Designing a Helical Minibinder Against a Sel1 Repeat Family Protein

The target is a Sel1 repeat family protein from Arundo donax, the giant reed.

Target sequence: MYNISLCYNFGEGLAHDPVRAKKWLQLAADCGHKKALYECGIKLCAAGDKVKSLTYLELATRRGETAAAHMRDVIIESLSVANAQRALSDADKWKPRALHPRR
Starting binder, the first parent: SRARREREAESIELVFKLFVHLLRKGKSAEEAIDIAAEAAALMGIYGLSREEIRRILERIKRDPGDDLGRSALRQFRRLLEEARRRKQ

The predicted pose of the binder on its target:
Amino acid sequence: MYNISLCYNFGEGLAHDPVRAKKWLQLAADCGHKKALYECGIKLCAAGDKVKSLTYLELATRRGETAAAHMRDVIIESLSVANAQRALSDADKWKPRALHPRR
Amino acid sequence: SRARREREAESIELVFKLFVHLLRKGKSAEEAIDIAAEAAALMGIYGLSREEIRRILERIKRDPGDDLGRSALRQFRRLLEEARRRKQ
Repeated sequence: MYNISLCYNFGEGLAHDPVRAKKWLQLAADCGHKKALYECGIKLCAAGDKVKSLTYLELATRRGETAAAHMRDVIIESLSVANAQRALSDADKWKPRALHPRR
Repeated sequence: SRARREREAESIELVFKLFVHLLRKGKSAEEAIDIAAEAAALMGIYGLSREEIRRILERIKRDPGDDLGRSALRQFRRLLEEARRRKQ
């Protein structure tokens, strides 16, 4: 999923397709892929959704993506205590989506 | 549009805040540059490469202002204004 996201984003294998790259990136993030969670978190921040960005960056950090922790700390400073607490609570409630190969 | 330009400016400022944060935490210059450049690329900020961030760090070192964060932010804002003038 994450690797398929890269292929569409950079035009390898299939024609360059930013829309499909974004879709596969989100699906990988929903399954808990730490790099996908980090990239989604950064993209959410760029889009102005710092609360949801913080949730994704926290999830990536918990899964061992240390680069995410640095931006997480920066974003926390820009949020109200209530908004930061909501984002972290959402991270506590978050569950990865189960996608299994066919049996 | 005006909303897109405001979002881009905010994203660039966040990358500089990240860069300053990393330096204040004791990360090496090269590690801070690498992390900041990766974040900039993910945000779609193409003018903020490793080389450009390195140049900003060199300017900060040569022009020690009040504190690291303010100096970096001043240098970053100059670069942003220069880029906007070239597009006018």

Every structure here is a computed model, and every effect on binding is a computational call, based on how a structure prediction model scored the interface; nothing was measured.

1. What does Leu73Phe do, a mutation in helix 4 of the binder that swaps one hydrophobic side chain for a larger, aromatic one? Predicted binding is improved, and the mutant becomes the parent. Yet neither Leu73 nor Phe73 has a steady contact with the target. The one listed change at the interface is a loss: binder Leu14, in helix 1, no longer packs firmly on target Cys45 and Lys50. The contacts therefore don't explain the gain. Phe73 may act indirectly, through the binder's own packing, but that is only an inference.

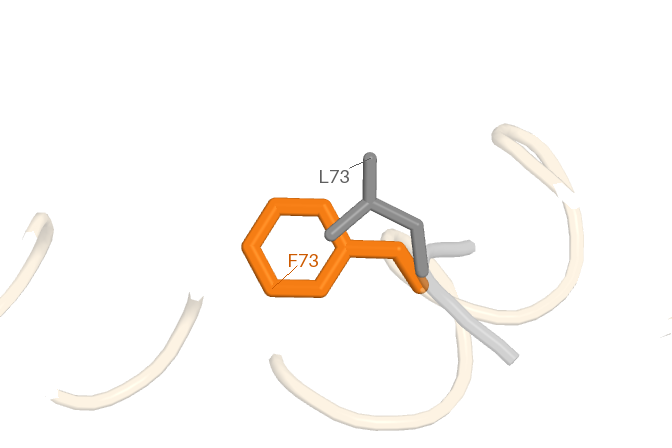
Close-up of Leu73Phe, with the old side chain in gray and the new one in orange; no target residue (blue in these close-ups) is near enough to be drawn. The close-ups each come from a single predicted structure, whose polar contacts are dashed; a bond that most other predictions lack is treated as absent in the text.

2. Can the parent take four mutations at once: Leu18Ile, His21Asn and Lys25Arg in helix 1, with Leu42Phe in helix 2? The predicted effect is strongly negative, so the parent stays. Leu18 packs on target His70, Met71 and Val74, while Ile18 keeps only Met71. His21 packs on His70, Asp73 and Val74; Asn21 just grazes Val74. The other two gain contacts: Arg25 forms a salt bridge with Asp73 and a hydrogen bond to His70, and Phe42 adds Lys35 to its packing while its backbone hydrogen-bonds to Lys43. The lost packing at 18 and 21 may outweigh these gains, though the round can't separate the four.

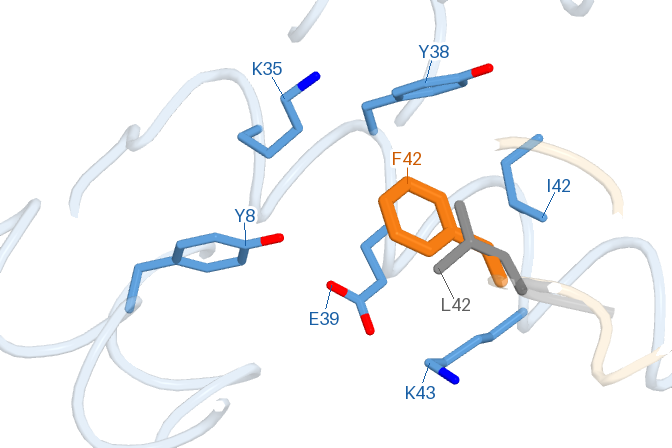
Close-up of Leu42Phe, with target residues Tyr8, Lys35, Tyr38, Glu39, Ile42 and Lys43.

3. What if a small polar residue in helix 1 becomes a long, charged one, through Ser11Arg? Predicted affinity stays about the same, and the parent keeps Ser11. The new side chain does find a partner. Ser11 only brushes target Ala46, whereas Arg11 packs on it and hydrogen-bonds to its backbone. Leu14 also regains its packing on Cys45. Extra contacts don't always bring a better prediction; one possible reason is that holding a long, flexible side chain in place offsets what it gains.

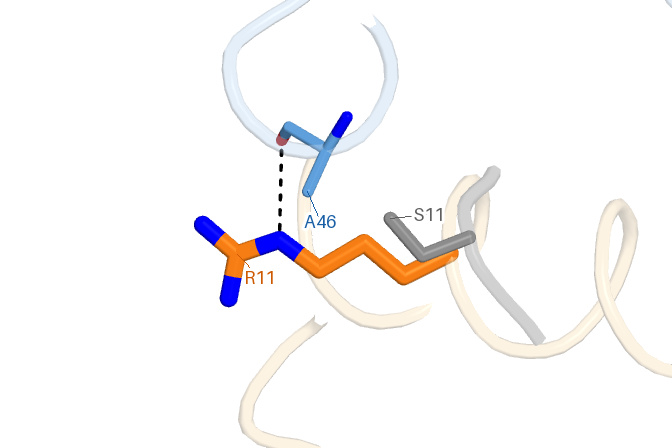
Close-up of Ser11Arg, with target residue Ala46.

4. Would an aromatic ring serve better at position 22 of helix 1, as in Leu22Phe? The mutation is predicted to be strongly deleterious, and the parent is unchanged. On paper little is lost: Leu22 packs on target His70, and so does Phe22. Lys17 gains packing on Val74 and His21 a hydrogen bond to His70, while Leu18 loses its packing on Val74. These contacts don't account for so large a drop. Phe is bulkier than Leu, so crowding is a reasonable guess, but no more than that.

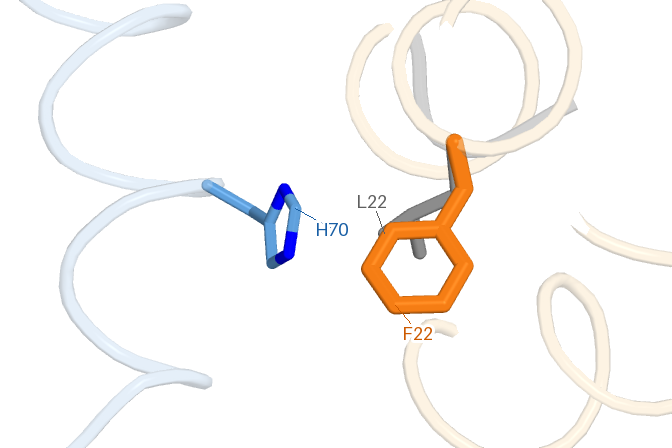
Close-up of Leu22Phe, with target residue His70.

5. How does the parent respond to Leu14Glu and Leu18Phe in helix 1 together with Ile35Val and Glu38Ala in helix 2? Predicted binding is sharply reduced, and the parent remains in place. The model no longer settles on a definite way for the binder to dock, so none of the new side chains has contacts that can be trusted. In the parent, Leu18 is the main contact of the four, packing on target His70, Met71 and Val74; Leu14, Ile35 and Glu38 touch the target only lightly. Disturbing Leu18 may matter most, but the round doesn't isolate it.

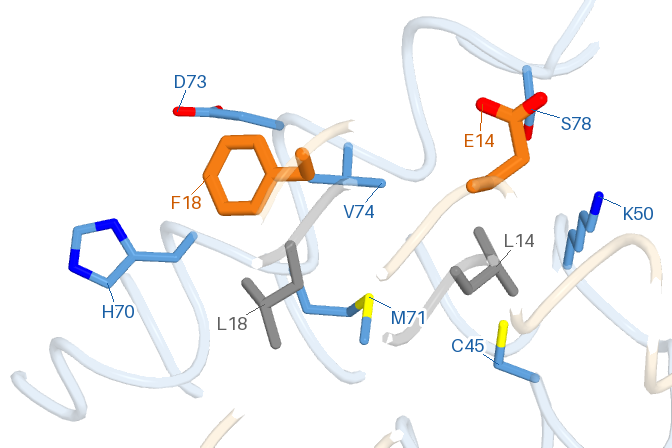
Close-up of Leu18Phe and Leu14Glu, with the variant laid onto the earlier design's pose and target residues Cys45, Lys50, His70, Met71, Asp73, Val74 and Ser78.

6. What do four helix 1 mutations do together: Ser11Arg again, with Leu14Asp, His21Arg and Leu22Ile? This combination is expected to enhance affinity, and all four mutations are carried forward in a new parent. Arg11 packs on target Ala46 and hydrogen-bonds to its backbone. Asp14 forms a salt bridge with Lys50. Arg21 packs on Asp73 and forms a salt bridge with Glu77, giving up His21's packing on His70 and Val74. Ile22 still packs on His70. Elsewhere, Lys17 gains Val74 and Ile35 gains Ala67, while Leu18 loses Val74 and Leu42 loses Tyr38. The new pairs of opposite charge plausibly help, but the credit belongs to the set; Ser11Arg alone was neutral in an earlier parent.

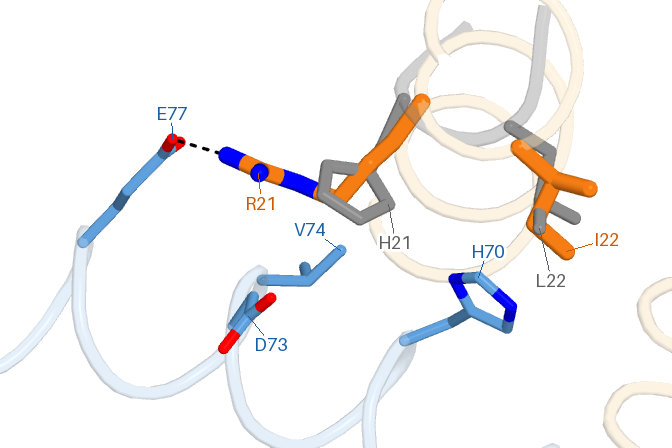
Close-up of His21Arg and Leu22Ile, with target residues His70, Asp73, Val74 and Glu77.

7. Does the new acid at position 14 matter, if Asp14Leu puts the original residue back? Predicted affinity falls, so the parent keeps Asp14. The salt bridge with target Lys50 disappears. Leu14 packs on Cys45 instead, and Met43 in helix 2 loses its own packing on that same residue. Because this is a single mutation, it isolates the position: in this parent, Asp is predicted to be the better choice. The likely reason is charge, since an acid can pair with the lysine and a leucine can't.

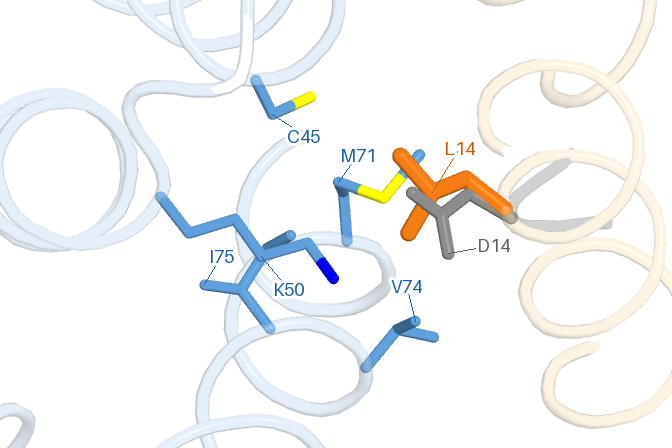
Close-up of Asp14Leu, with target residues Cys45, Lys50, Met71, Val74 and Ile75.

8. Can Lys25, toward the end of helix 1, be exchanged for an aromatic residue by Lys25Phe? The predicted effect is strongly negative, and the parent stands. Lys25 forms a salt bridge with target Asp73. With Phe25, the model finds no dependable docking, so no replacement contact can be read. Phe has no charge to offer the aspartate, which probably contributes to the loss.

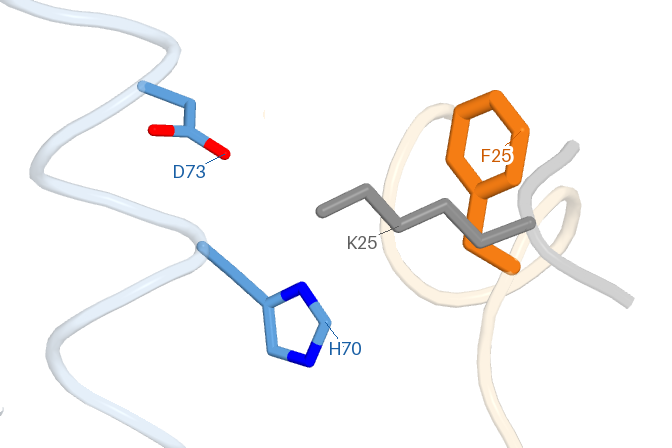
Close-up of Lys25Phe, with the variant laid onto the earlier design's pose and target residues His70 and Asp73.

9. Is Ile56Leu, a swap between two hydrophobic residues of similar size in helix 3, a silent change? Predicted binding is greatly reduced, and the parent keeps Ile56. Neither side chain has a steady contact with the target, and no other contact change is listed. The interface offers no explanation. An effect on the binder's own packing is possible, but nothing here shows it.

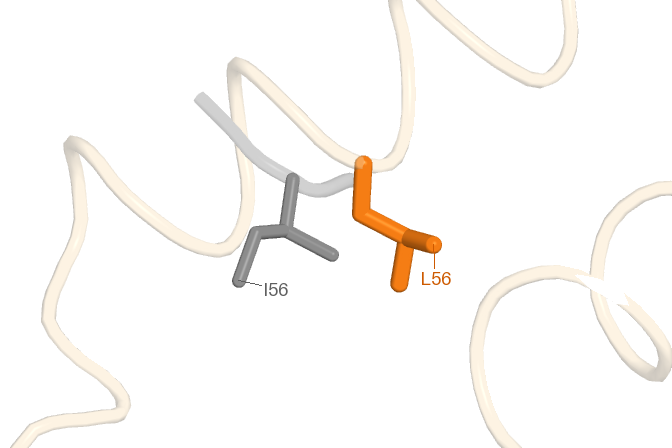
Close-up of Ile56Leu, with the old binder laid onto the new pose; no target residue is near enough to be drawn.

10. What happens if Leu18 in helix 1 becomes a polar, ring-bearing residue through Leu18His? The mutation is expected to reduce affinity severely, and the parent is kept. Leu18 packs on target His70 and Met71. With His18, the binder has no well-defined place on the target in the model. This single mutation shows how much the prediction depends on position 18. A polar side chain is probably a poor match for the hydrophobic contact with Met71.

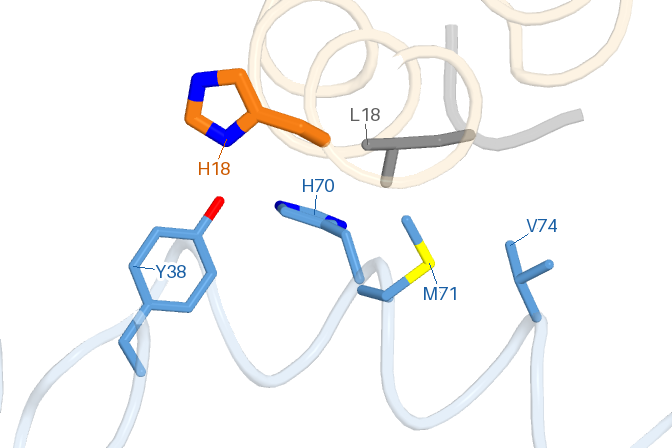
Close-up of Leu18His, with the variant laid onto the earlier design's pose and target residues Tyr38, His70, Met71 and Val74.

11. Could a tyrosine do the work of Arg21 in helix 1, as Arg21Tyr proposes? Predicted binding is reduced, and Arg21 stays in the parent. Tyr21 is well occupied, packing on target His70, Asp73 and Val74 and hydrogen-bonding to Asp73. What goes is the salt bridge with Glu77. Further off, Glu10 loses its salt bridge with Lys50, and Ile35 its packing on Ala67. Arg21 sits beside two acids, so its positive charge is probably worth more than the ring's added contacts.

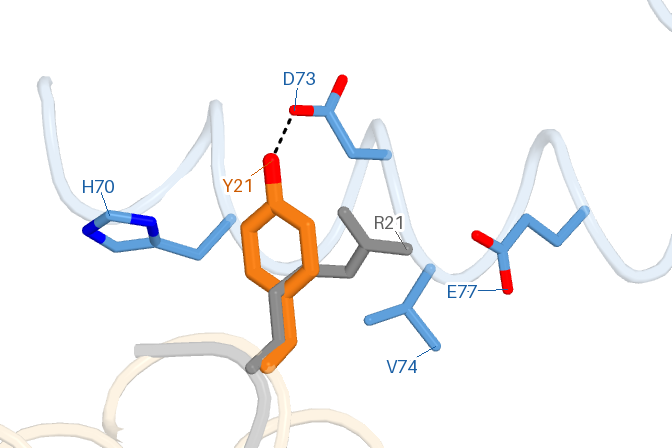
Close-up of Arg21Tyr, with target residues His70, Asp73, Val74 and Glu77.

12. Does it matter which basic residue sits at position 7, near the start of helix 1, when Arg7Lys is made? The mutation is predicted to be neutral, and the parent keeps Arg7. Arg7 lightly touches target Ala46 and Ala47, and Lys7 lightly touches Ala47 alone. With the charge preserved and so little contact to begin with, a flat result is unsurprising.

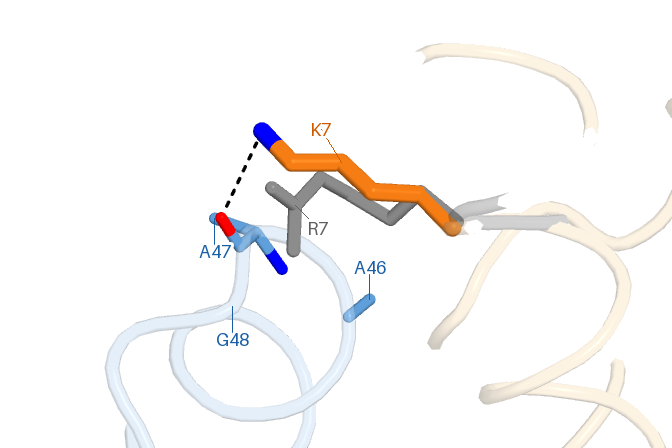
Close-up of Arg7Lys, with target residues Ala46, Ala47 and Gly48.

13. What follows from Arg7Gly, Glu10Lys and Arg11Lys in helix 1, combined with Leu42Ala in helix 2? Predicted affinity falls steeply, and the parent is retained. Gly7 has no steady contact. Glu10 packs on target Lys50 and forms a salt bridge with it; Lys10 does neither. Lys11 still packs on Ala46 but loses the hydrogen bond to its backbone. Ala42 keeps Ile42, drops Glu39 and gains a backbone hydrogen bond to Lys43. Placing a lysine where an acid had paired with Lys50 is a plausible source of trouble, though the four effects can't be separated.

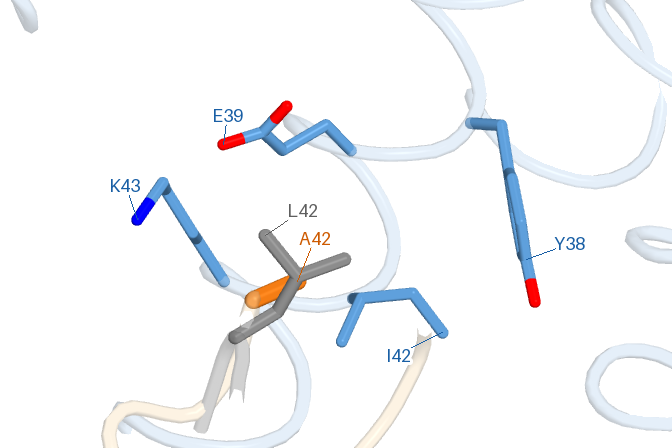
Close-up of Leu42Ala, with target residues Tyr38, Glu39, Ile42 and Lys43.

14. How does helix 1 cope with Asp14Asn, Leu18Ile, Arg21Pro and Ile22Ser together? The predicted effect is strongly negative, and the parent doesn't change. No definite docking survives. The parent's contacts at these positions are the Asp14 salt bridge with target Lys50, Leu18 on His70 and Met71, Arg21 with Asp73 and Glu77, and Ile22 on His70. Proline commonly disrupts helices, so Arg21Pro is a natural suspect, but the round doesn't test it alone.

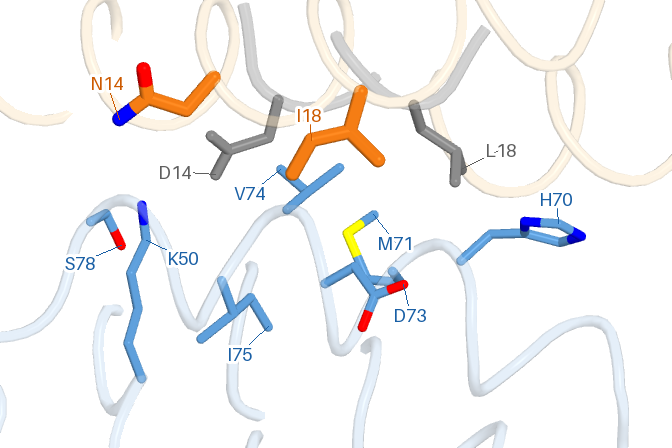
Close-up of Leu18Ile and Asp14Asn, with the variant laid onto the earlier design's pose and target residues Lys50, His70, Met71, Asp73, Val74, Ile75 and Ser78.

15. What if charge is reversed by Arg21Glu and removed by Lys25Met in helix 1, while helix 2 takes Glu38Ile and Met43Tyr? Predicted binding is much reduced, the parent is kept, and the binder docks in a different pose. Glu21 now forms a salt bridge with target Lys50 in place of Arg21's contacts with Asp73 and Glu77. Met25 only grazes Val74, losing the salt bridge with Asp73. Ile38 lightly touches Tyr38, and Tyr43 barely reaches Lys43, where Met43 packs on Ile42, Cys45 and Ala46. An acid at position 21 would be repelled by Asp73 and Glu77, which may help explain the shift.

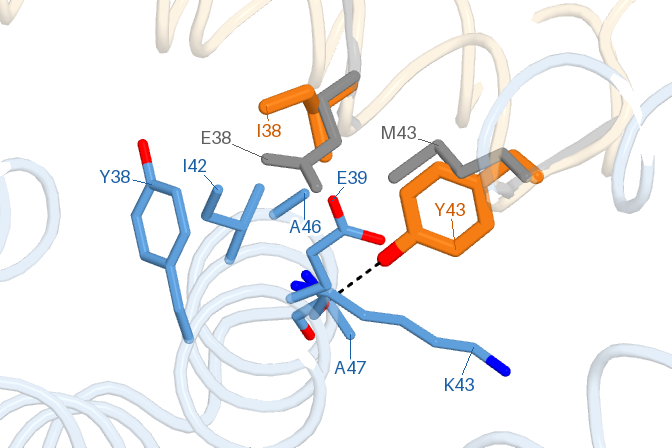
Close-up of Met43Tyr and Glu38Ile, with the old binder laid onto the new pose and target residues Tyr38, Glu39, Ile42, Lys43, Ala46 and Ala47.

16. Can uncharged side chains take over in Arg7Asn, Asp14Thr and Arg21Ile, alongside Ile35Met in helix 2? The set is predicted to be highly deleterious, and the parent stays. Many contacts are still present: Asn7 hydrogen-bonds to the backbone of target Ala46, Thr14 packs on Met71, Ile21 on Asp73 and Val74, and Met35 on Ala67 and His70. Lys25 also gains packing and a hydrogen bond at His70. But Arg11 loses its hydrogen bond to Ala46, and the salt bridges with Lys50 from Asp14 and with Glu77 from Arg21 are gone. Losing those charge pairs is a likely, though unisolated, contributor.

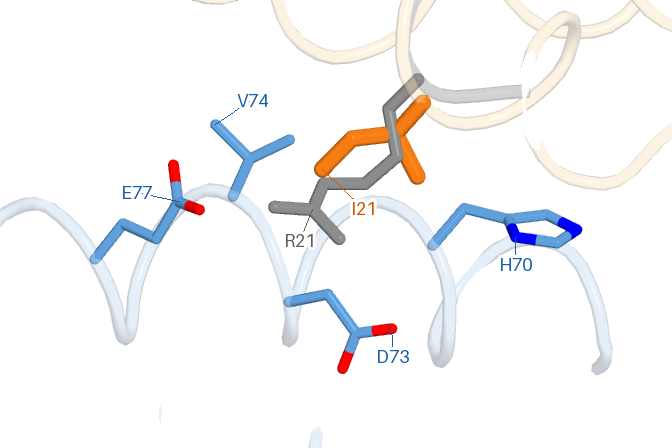
Close-up of Arg21Ile, with target residues His70, Asp73, Val74 and Glu77.

17. What do four helix 2 mutations do together: Ile35Phe, Glu38Arg, Ala39Leu and Leu42Ala? Predicted affinity drops sharply, and the parent is unchanged. The model gives no reliable docking. In the parent, Ile35 packs on target Ala67, Leu42 packs on Glu39 and Ile42, and Ala39 makes light contacts. Glu38 lies near Glu39, a pairing of like charges, yet reversing it in this company brings no rescue. Added bulk at 35 and 39 may disturb the fit, but no single mutation can be blamed.

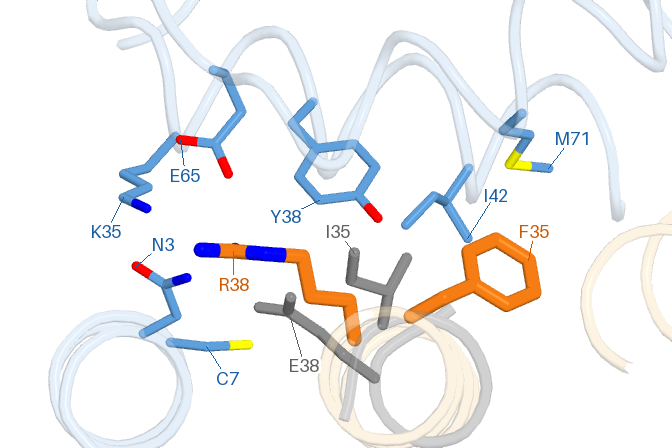
Close-up of Glu38Arg and Ile35Phe, with target residues Asn3, Cys7, Lys35, Tyr38, Ile42, Glu65 and Met71.

The best design overall is the parent from round 6, carrying Leu73Phe, Ser11Arg, Leu14Asp, His21Arg and Leu22Ile. Its predicted binding is far better than that of the starting design.

Final binder sequence: SRARREREAERIEDVFKLFVRILRKGKSAEEAIDIAAEAAALMGIYGLSREEIRRILERIKRDPGDDLGRSAFRQFRRLLEEARRRKQ

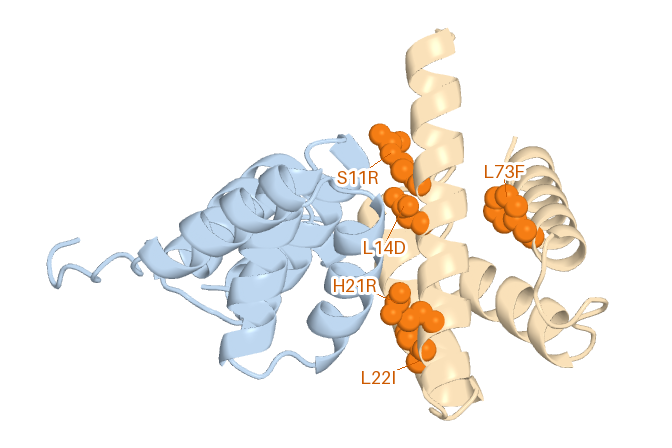
The whole final complex, with the target in pale blue, the binder in pale orange and the side chains that differ from the start as orange spheres.

What does this target want from a binder? The predictions favor a helix 1 that alternates between greasy contacts and well-matched charges. Position 18 wants leucine, packed on target His70 and Met71: histidine alone fails badly, and isoleucine and phenylalanine appear only in failing sets. Position 22 suits a leucine or isoleucine against His70, and phenylalanine is best avoided. Acids suit the neighborhood of Lys50, with Asp14 supported by a single reversal and Glu10 only by a combined round. Basic residues suit Asp73 and Glu77: Arg21 outperforms tyrosine, and Lys25 should not become phenylalanine. Arg11 reaches Ala46 but was neutral when tested alone, and position 7 accepts either arginine or lysine.

In helix 2, Ile35, Leu42 and Met43 supply hydrophobic packing. Keeping them is the cautious choice, since their replacements were tried only within failing sets. Finally, residues away from the target still deserve care: Phe73 is predicted to help and Leu56 to hurt, and the contacts explain neither.